# Review of a nanobody interface on a tetratricopeptide repeat protein

The target is a tetratricopeptide repeat protein from *Herbaspirillum*; the sequence may cover just one domain of it.

Target sequence: MTPIHFGIRQFISSTFKTVTRVYRSRLQPKAQGINEPADIIEGKSVIDLSVTPLHGVENGEGMMENRTAEQWHNFALYLINQNDFENACQAFSCAISLAPSSHIYQNNYGQALDEIKKYEQALAAFDRSISLCPNYFHPWNNKAMTLVRMGRLSEAIRVYQKMADWDW

Starting nanobody, the binder, numbered sequentially along the chain: EVQLLESGGGLVQPGGSLRLSCAASGRTSSILSMAWFRQAPGKERELVSEINKEGSTHYADSVKGRFTISRDNSKNTLYLQMNSLKPEDTAVYYCNAVADEDDEWVEYWGQGTLVTVSS

Modelled complex:
Amino acid sequence: MTPIHFGIRQFISSTFKTVTRVYRSRLQPKAQGINEPADIIEGKSVIDLSVTPLHGVENGEGMMENRTAEQWHNFALYLINQNDFENACQAFSCAISLAPSSHIYQNNYGQALDEIKKYEQALAAFDRSISLCPNYFHPWNNKAMTLVRMGRLSEAIRVYQKMADWDW
Amino acid sequence: EVQLLESGGGLVQPGGSLRLSCAASGRTSSILSMAWFRQAPGKERELVSEINKEGSTHYADSVKGRFTISRDNSKNTLYLQMNSLKPEDTAVYYCNAVADEDDEWVEYWGQGTLVTVSS
């Protein structure tokens, strides 16, 4: 109990410094190109069906007709890896319609919405994720970061304070 | 450090209007955003409205269309214009500022100003 609570409090304190830097950089023009993170297609040849069906996804047409919630979610993750966030949001919506109680799908949907700057919808998705599973850390942090991107800093602080006081 | 001083609270009848002011002094250039919160008796303090450094605003649903937040940068003063006041708006209203000090966010609060809406 105490060691876990202590580690989360240190993480939140460090996160305040990070989010301040991120917020300040958004107020400034971009100074230079940004190093991209490693791509999932890093230097390896693309295997059409293997890459497209990340962990079991077939071709696009067959996937659309008989997909389970998990198959829709995996397709959304593939689209994220392709930087196709608009279509990823649609695929996440399909996964959610088939598994509406998945806190994971709601969180990932919120992240995709945040990427396309639909911040109010992202906040709603994170809130649904938190409501479904309050002990799931990611949507709390993601909600705070989205609020920071919107410049709603006092609300972001309220989220971090709730995270610090939460019994993890 | 930043000091915040609220004024403009008082007693008003339902349907009336009030304008709250919050004068900021000290290291006001470090302020990233300012907000109004309120706390009614027996309730938790809640956000009313927030304005960031770029001038973007946000309102709680309960006050949208009735309250207007604004900032006068030349006077370092935050305002809350409250129209069509209702008894449920009765609360202590607090000014809030979030400042960037030494790569950390620091919150500052005013002492609060009481608004009473009663017939």

Every structure and every effect on binding described here was computed by a structure prediction model, and none was measured in a laboratory.

## The CDR1 and CDR2 loops

Round 1 combined two mutations in the starting design, S33→L in CDR1 and E54→W in CDR2. The double mutant was expected to be a much weaker binder, so the starting design remained the best design so far. S33 had rested against L153 of the target, while E54 had only grazed the target's Y23. With both changed, the model no longer settled on a trustworthy placement, so no new contacts can be read. Both replacements are much bulkier than many loop positions can absorb, and crowding is a possible reason, but the pair does not show which one did the harm.

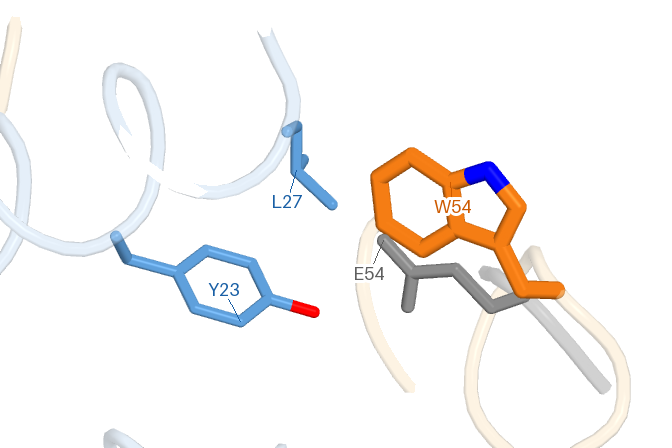
Close-up of E54→W laid onto the earlier design's pose, with the old side chain gray, the new one orange and target residues Y23 and L27 blue. These views use one predicted model apiece and draw its polar contacts as dashes; the text goes by what most predictions agree on, which may be fewer bonds.

Round 2 made a single mutation in CDR2, K53→R. The modelled interaction was about as strong as before, and the change was not carried forward. K53 had made only a glancing contact with Y23 of the target, and R53 held no lasting contact at all. Both side chains are long and positively charged, so a small effect at the rim of the interface is unsurprising.

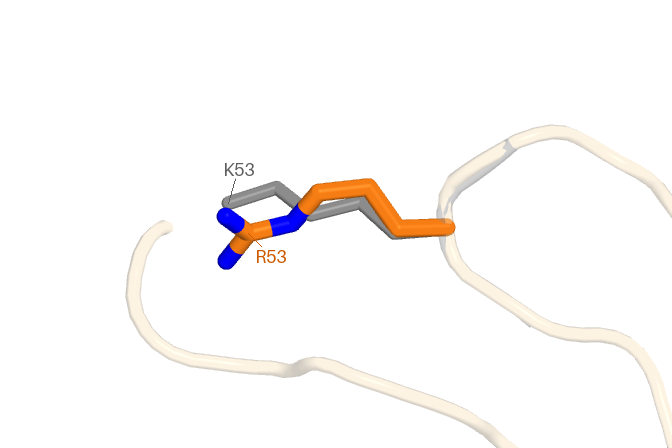
Close-up of K53→R with the old binder laid onto the new pose; no target residue is close enough to be drawn.

## CDR3 and its CDR2 neighbours

Round 3 changed two CDR3 residues together, D103→F and W105→D. The modelled interaction became much weaker, and the best design so far was kept. D103 had formed a salt bridge with the target's R24. W105 had lain against F16, V19, T20, V148 and L153 of the target and hydrogen-bonded to T20. The model found no reliable placement for the double mutant. The swap took a negative charge away from an arginine and put one among mostly nonpolar residues, which probably hurt, though the two effects cannot be separated.

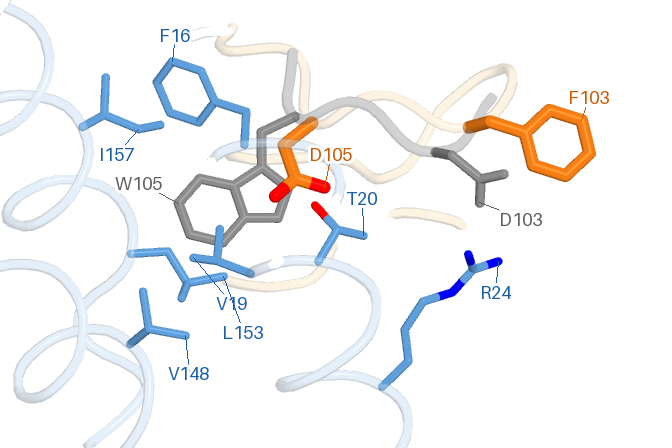
Close-up of W105→D and D103→F laid onto the earlier design's pose, with target residues F16, V19, T20, R24, V148, L153 and I157.

Round 4 paired E54→M in CDR2 with E107→Y in CDR3. This version was predicted to bind far less well, and it was set aside. E54 had again offered only a slight touch on Y23, whereas E107 had packed against the target's I157 and formed a salt bridge with its R158. The variant's pose was too uncertain to read. Tyrosine carries no negative charge to pair with R158, so the loss at 107 is a likely contributor, but E54→M was present too.

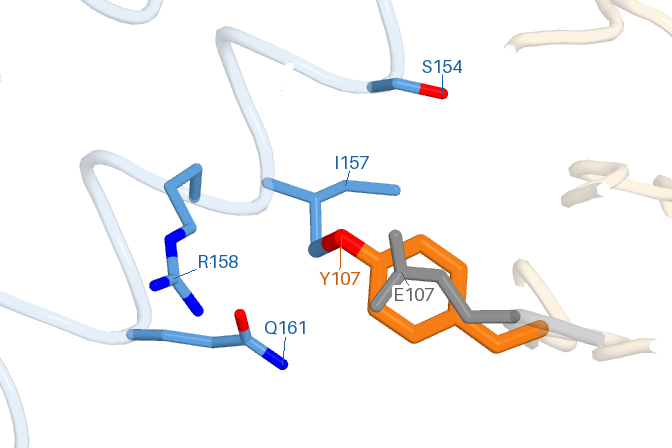
Close-up of E107→Y, with target residues S154, I157, R158 and Q161.

Round 5 joined E50→V in CDR2 to D100→P in CDR3. The result was expected to be a much weaker binder, leaving the best design so far unchanged. The E50 side chain had packed on the target's R152 and S154 and hydrogen-bonded to S154 and to the backbone of L153 and S154, despite sitting near the like charge of E155. D100 had formed a salt bridge with R24. No dependable pose emerged afterwards. Valine and proline side chains can replace neither the hydrogen bonds nor the charge, which may explain the drop, without assigning it to one position.

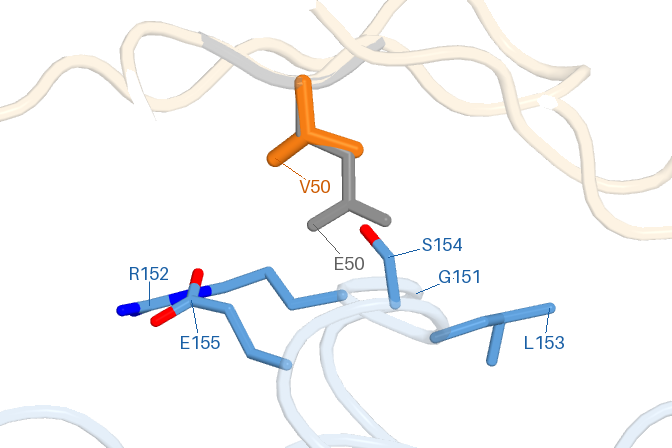
Close-up of E50→V laid onto the earlier design's pose, with target residues G151, R152, L153, S154 and E155.

Round 6 tested one mutation in CDR3, W105→L. The modelled interaction got stronger, and L105 was carried forward. The tryptophan had covered F16, V19, T20, V148 and L153 of the target, with a hydrogen bond to T20. The leucine touched a smaller set, V19, T20 and I157, and its backbone hydrogen-bonded to T20. Position 105 thus stayed nonpolar in nonpolar surroundings while the side chain shrank. A better fit for the smaller group is plausible, but the contact list alone, being shorter, would not have foretold the gain.

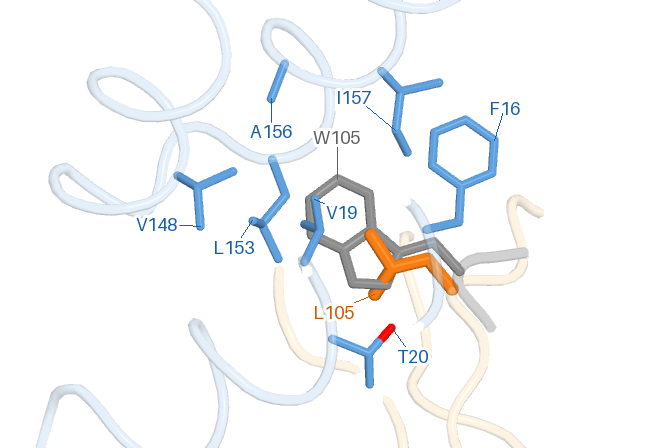
Close-up of W105→L, with target residues F16, V19, T20, V148, L153, A156 and I157.

## The start of CDR3 and the edge of the site

Round 7 altered V98, near the start of CDR3, to leucine: V98→L. The variant was expected to be a weaker binder, so V98 stayed. Valine and leucine touched the same target residues, L153, S154 and I157. Elsewhere, H58 gained a hydrogen bond to E155 and E107 gained one to Q161, while L105 lost its packing on V19. The slightly larger side chain may have fitted less well and disturbed its neighbour, but the contacts at 98 itself do not account for the decline.

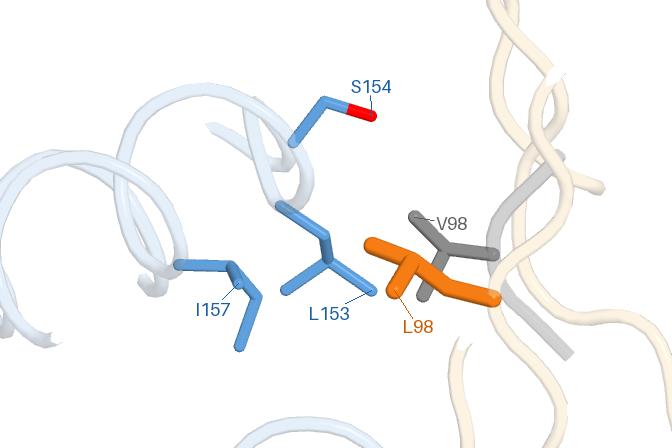
Close-up of V98→L, with target residues L153, S154 and I157.

Round 8 placed K53→R in CDR2 again, this time alongside L105. Predicted binding was essentially unchanged, and K53 was retained. Lysine and arginine alike made only a marginal contact with the target's Y23. As in the earlier background, exchanging one positive side chain for another appeared to matter little here.

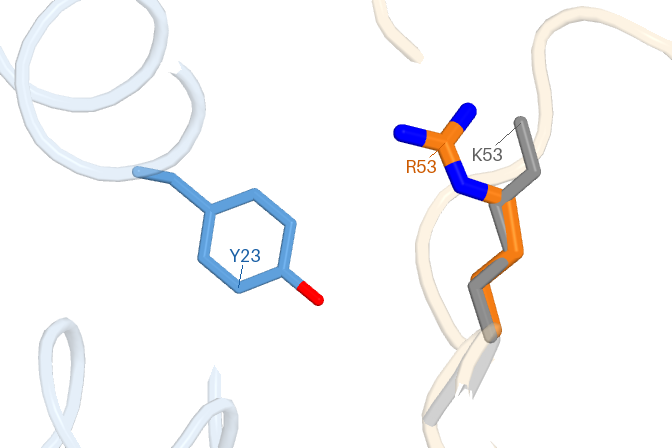
Close-up of K53→R, with target residue Y23.

Round 9 put K53→R together with V106→A in CDR3. The pair was predicted to bind more strongly and became the best design so far. R53 had no lasting contact with the target, and neither V106 nor A106 touched it steadily. Since K53→R alone had made no real difference in the same background, the gain seems to depend on A106, either by itself or in combination with R53. The listed contacts do not explain it; an indirect effect of the smaller side chain on the loop is one possibility.

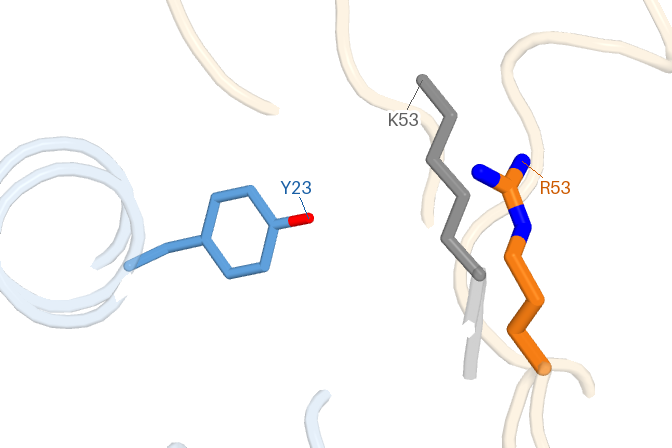
Close-up of K53→R, with target residue Y23.

## CDR1, CDR2 and the loop at R152

Round 10 changed L32→V in CDR1 and E50→D in CDR2. The modelled interaction strengthened, and both mutations were kept. V32 packed on the target's Y23 and L153, just as L32 had. At position 50 the shorter aspartate still packed on R152 and stayed near the like charge of E155, but it gave up the packing on S154 and the hydrogen bonds to L153 and S154. D100 gained packing on Y23, while N96 lost a hydrogen bond to S154. On balance the direct contacts became fewer, so they do not explain the improvement, and the two mutations cannot be told apart.

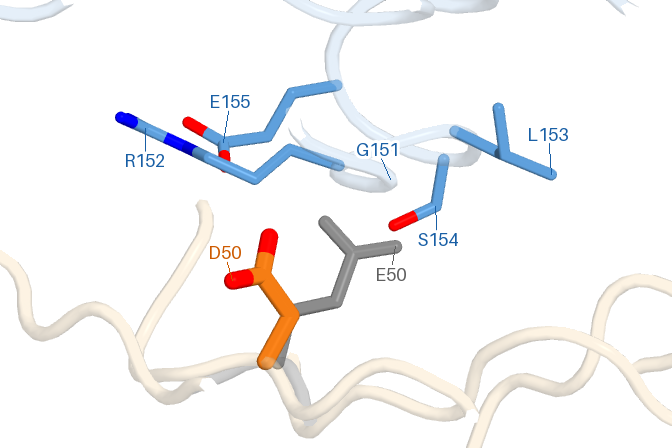
Close-up of E50→D, with target residues G151, R152, L153, S154 and E155.

Round 11 combined D50→E with H58→N, both in CDR2. This version was expected to be a much weaker binder, and D50 and H58 were retained. E50 recovered its packing on S154 and its hydrogen bonds to S154 and to the backbone of L153 and S154. N58 still packed on the target's R152 but lacked the hydrogen bond that H58 had made to it, and V98 lost its packing on S154. More hydrogen bonds at 50 clearly did not secure a stronger prediction. The lost bond at 58 may have contributed, though the pairing leaves that open.

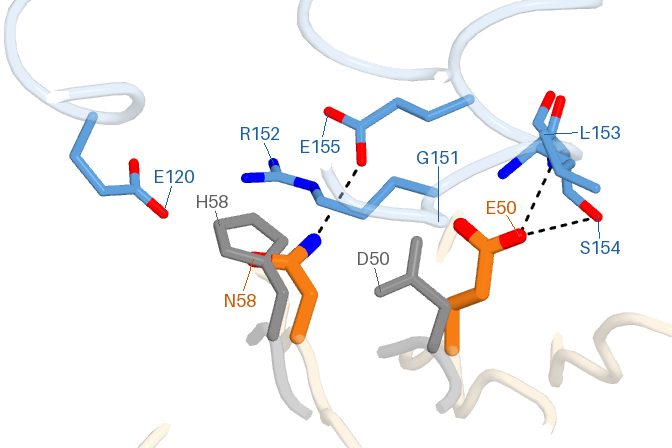
Close-up of D50→E and H58→N, with target residues E120, G151, R152, L153, S154 and E155.

## CDR3 and CDR2 across the site

Round 12 made the single mutation V98→H in CDR3. Predicted binding fell sharply, and valine was kept. V98 had packed on L153 and S154 of the target; with histidine, the model gave no placement firm enough to interpret. A larger, more polar ring is probably a poor substitute for a compact nonpolar side chain beside L153.

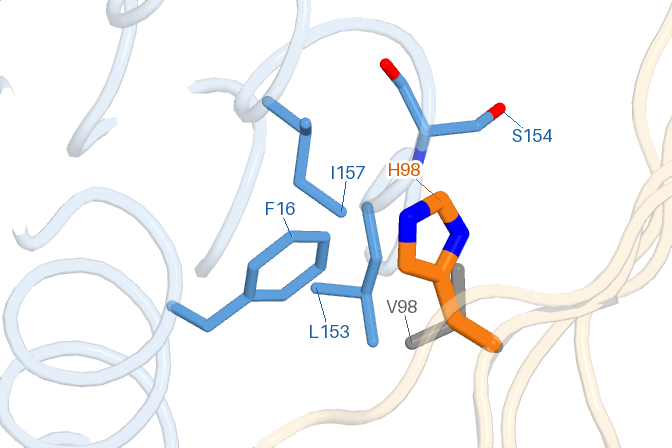
Close-up of V98→H laid onto the earlier design's pose, with target residues F16, L153, S154 and I157.

Round 13 brought together D50→N in CDR2 and A106→Y in CDR3. The modelled interaction was weaker, so neither was adopted. N50 kept the packing on the target's R152, and position 106 had no steady target contact before or after. Elsewhere, E101 lost a backbone hydrogen bond to R24, and E104 lost its packing on T20. Asparagine lacks the negative charge that could favour a position beside R152, but the bulk of Y106 could equally have disturbed CDR3.

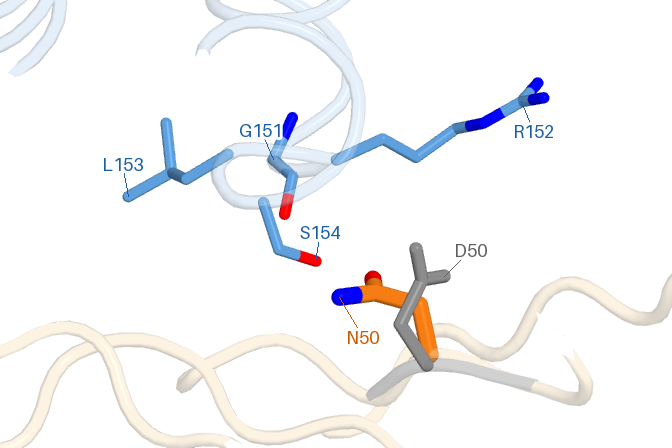
Close-up of D50→N with the old binder laid onto the new pose, with target residues G151, R152, L153 and S154.

Round 14 changed two CDR2 residues, N52→H and H58→Q. The pair was predicted to bind much more weakly, and the best design so far stood. The N52 side chain had hydrogen-bonded to the backbone of M150 and packed on G151, both in the target. H58 had packed on R152 and hydrogen-bonded to it. No confident arrangement replaced these contacts. The larger histidine may not suit the space by G151, but the separate contributions remain unknown.

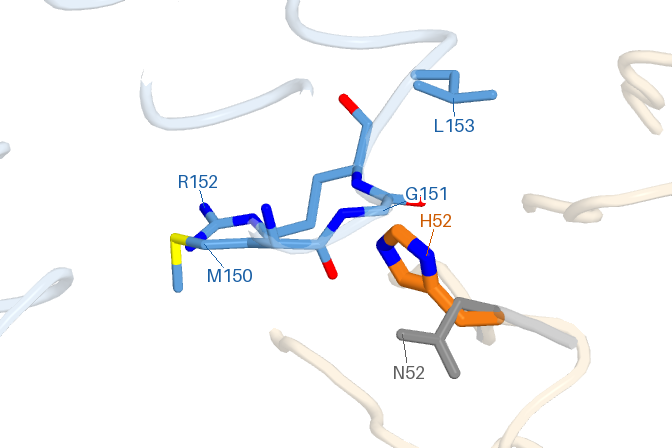
Close-up of N52→H laid onto the earlier design's pose, with target residues M150, G151, R152 and L153.

Round 15 mutated D100→L and L105→W, both in CDR3. This combination was expected to be a weaker binder and was not carried forward. L100 still packed on the target's Y23 but lost the salt bridge to R24, as an uncharged side chain must. W105 contacted F16, V19, T20, Y23 and L153 and hydrogen-bonded to T20, a broader reach than L105 had. D103 gained a salt bridge with R24, E54 gained one with R26, and N96 regained its hydrogen bond to S154. Against that, E101 lost its backbone bond to R24, E104 its packing on T20 and E107 its packing on F16. The added contacts did not offset whatever the pair cost.

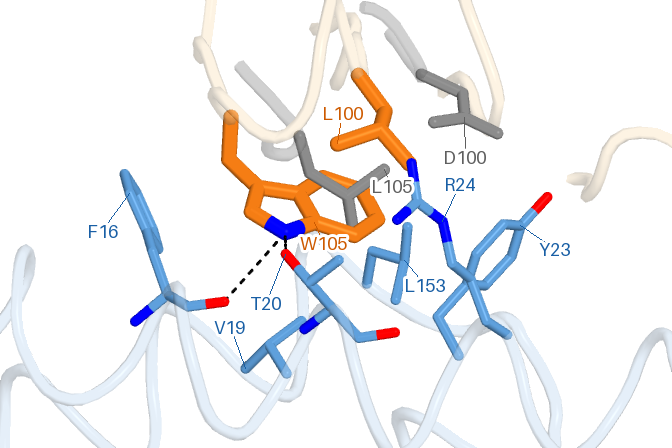
Close-up of L105→W and D100→L, with target residues F16, V19, T20, Y23, R24 and L153.

Round 16 tested D100→I alone in CDR3. The modelled interaction became much weaker, and D100 remained. The aspartate had packed on Y23 and formed a salt bridge with R24, both in the target, while the isoleucine variant had no reliable pose. Loss of the negative charge facing R24 is the simplest likely reason.

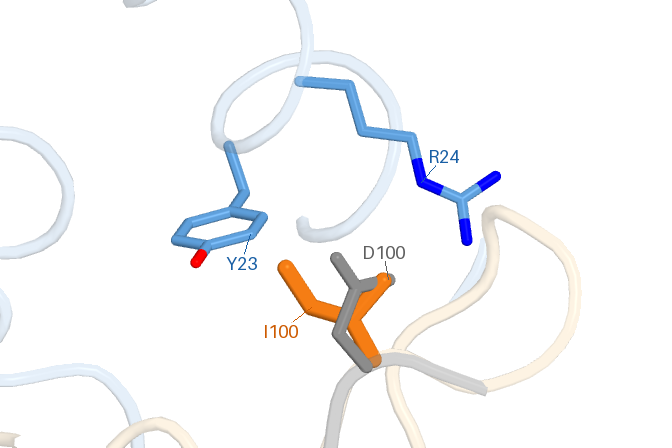
Close-up of D100→I laid onto the earlier design's pose, with target residues Y23 and R24.

Round 17 combined V98→P with A106→N in CDR3. The double mutant was predicted to be a far weaker binder and was rejected. V98 had packed on the target's L153 and S154, and A106 had made no steady contact; afterwards, neither position could be placed with confidence. Proline restricts the backbone, which may have upset the loop, but A106→N could also have played a part.

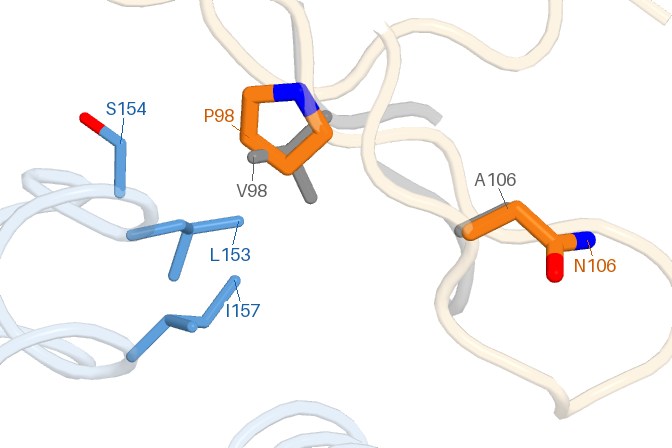
Close-up of V98→P and A106→N laid onto the earlier design's pose, with target residues L153, S154 and I157.

## What this target wants from a binder

The best design overall was the one reached in round 10. It carries L32→V, E50→D, K53→R, W105→L and V106→A, and is predicted to be a far stronger binder than the starting nanobody.

Final nanobody sequence: EVQLLESGGGLVQPGGSLRLSCAASGRTSSIVSMAWFRQAPGKERELVSDINREGSTHYADSVKGRFTISRDNSKNTLYLQMNSLKPEDTAVYYCNAVADEDDELAEYWGQGTLVTVSS

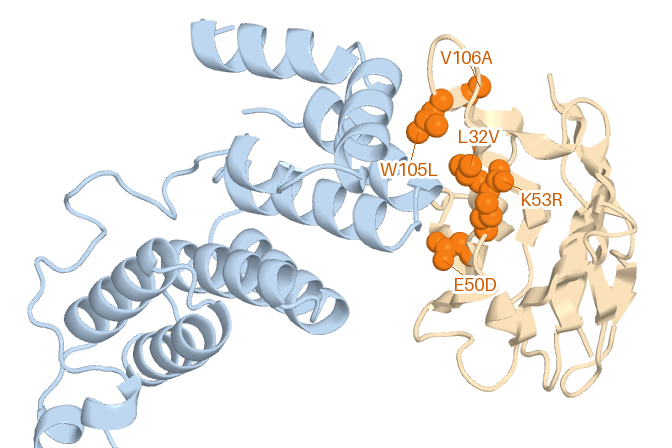
The whole final complex, with the target pale blue, the binder pale orange and the side chains that differ from the start shown as orange spheres.

The predictions favor a compact nonpolar core framed by acidic side chains. At 98, valine beside L153 and S154 was preferred to leucine and, more strongly, to histidine; proline also failed to help, though it was tested with another mutation. At 105, leucine against V19, T20 and Y23 was favored over tryptophan in the direct comparison, so a larger contact area is not a goal in itself. V32 fits the same nonpolar pattern, but its benefit was never separated from that of D50.

Acidic residues suit the target's arginines. D100, facing R24, has the clearest support, since isoleucine alone was predicted to be much worse. E107, facing R158, is worth keeping, although its replacement was tested only in a pair. D50 beside R152 was part of the best combination, and valine, glutamate and asparagine there all appeared in weaker pairs, so its own share is uncertain.

N52 and H58 supply polar contacts around M150, G151 and R152, and the predictions favor leaving them alone, with the caution that they too were changed only in pairs. At 106, alanine is the sensible default: it makes no steady contact, yet larger residues there came with weaker predictions. Position 53 tolerates lysine or arginine and offers little leverage. The main things to avoid are losing the acid at 100, putting a polar ring at 98, and judging a mutation by its number of contacts alone.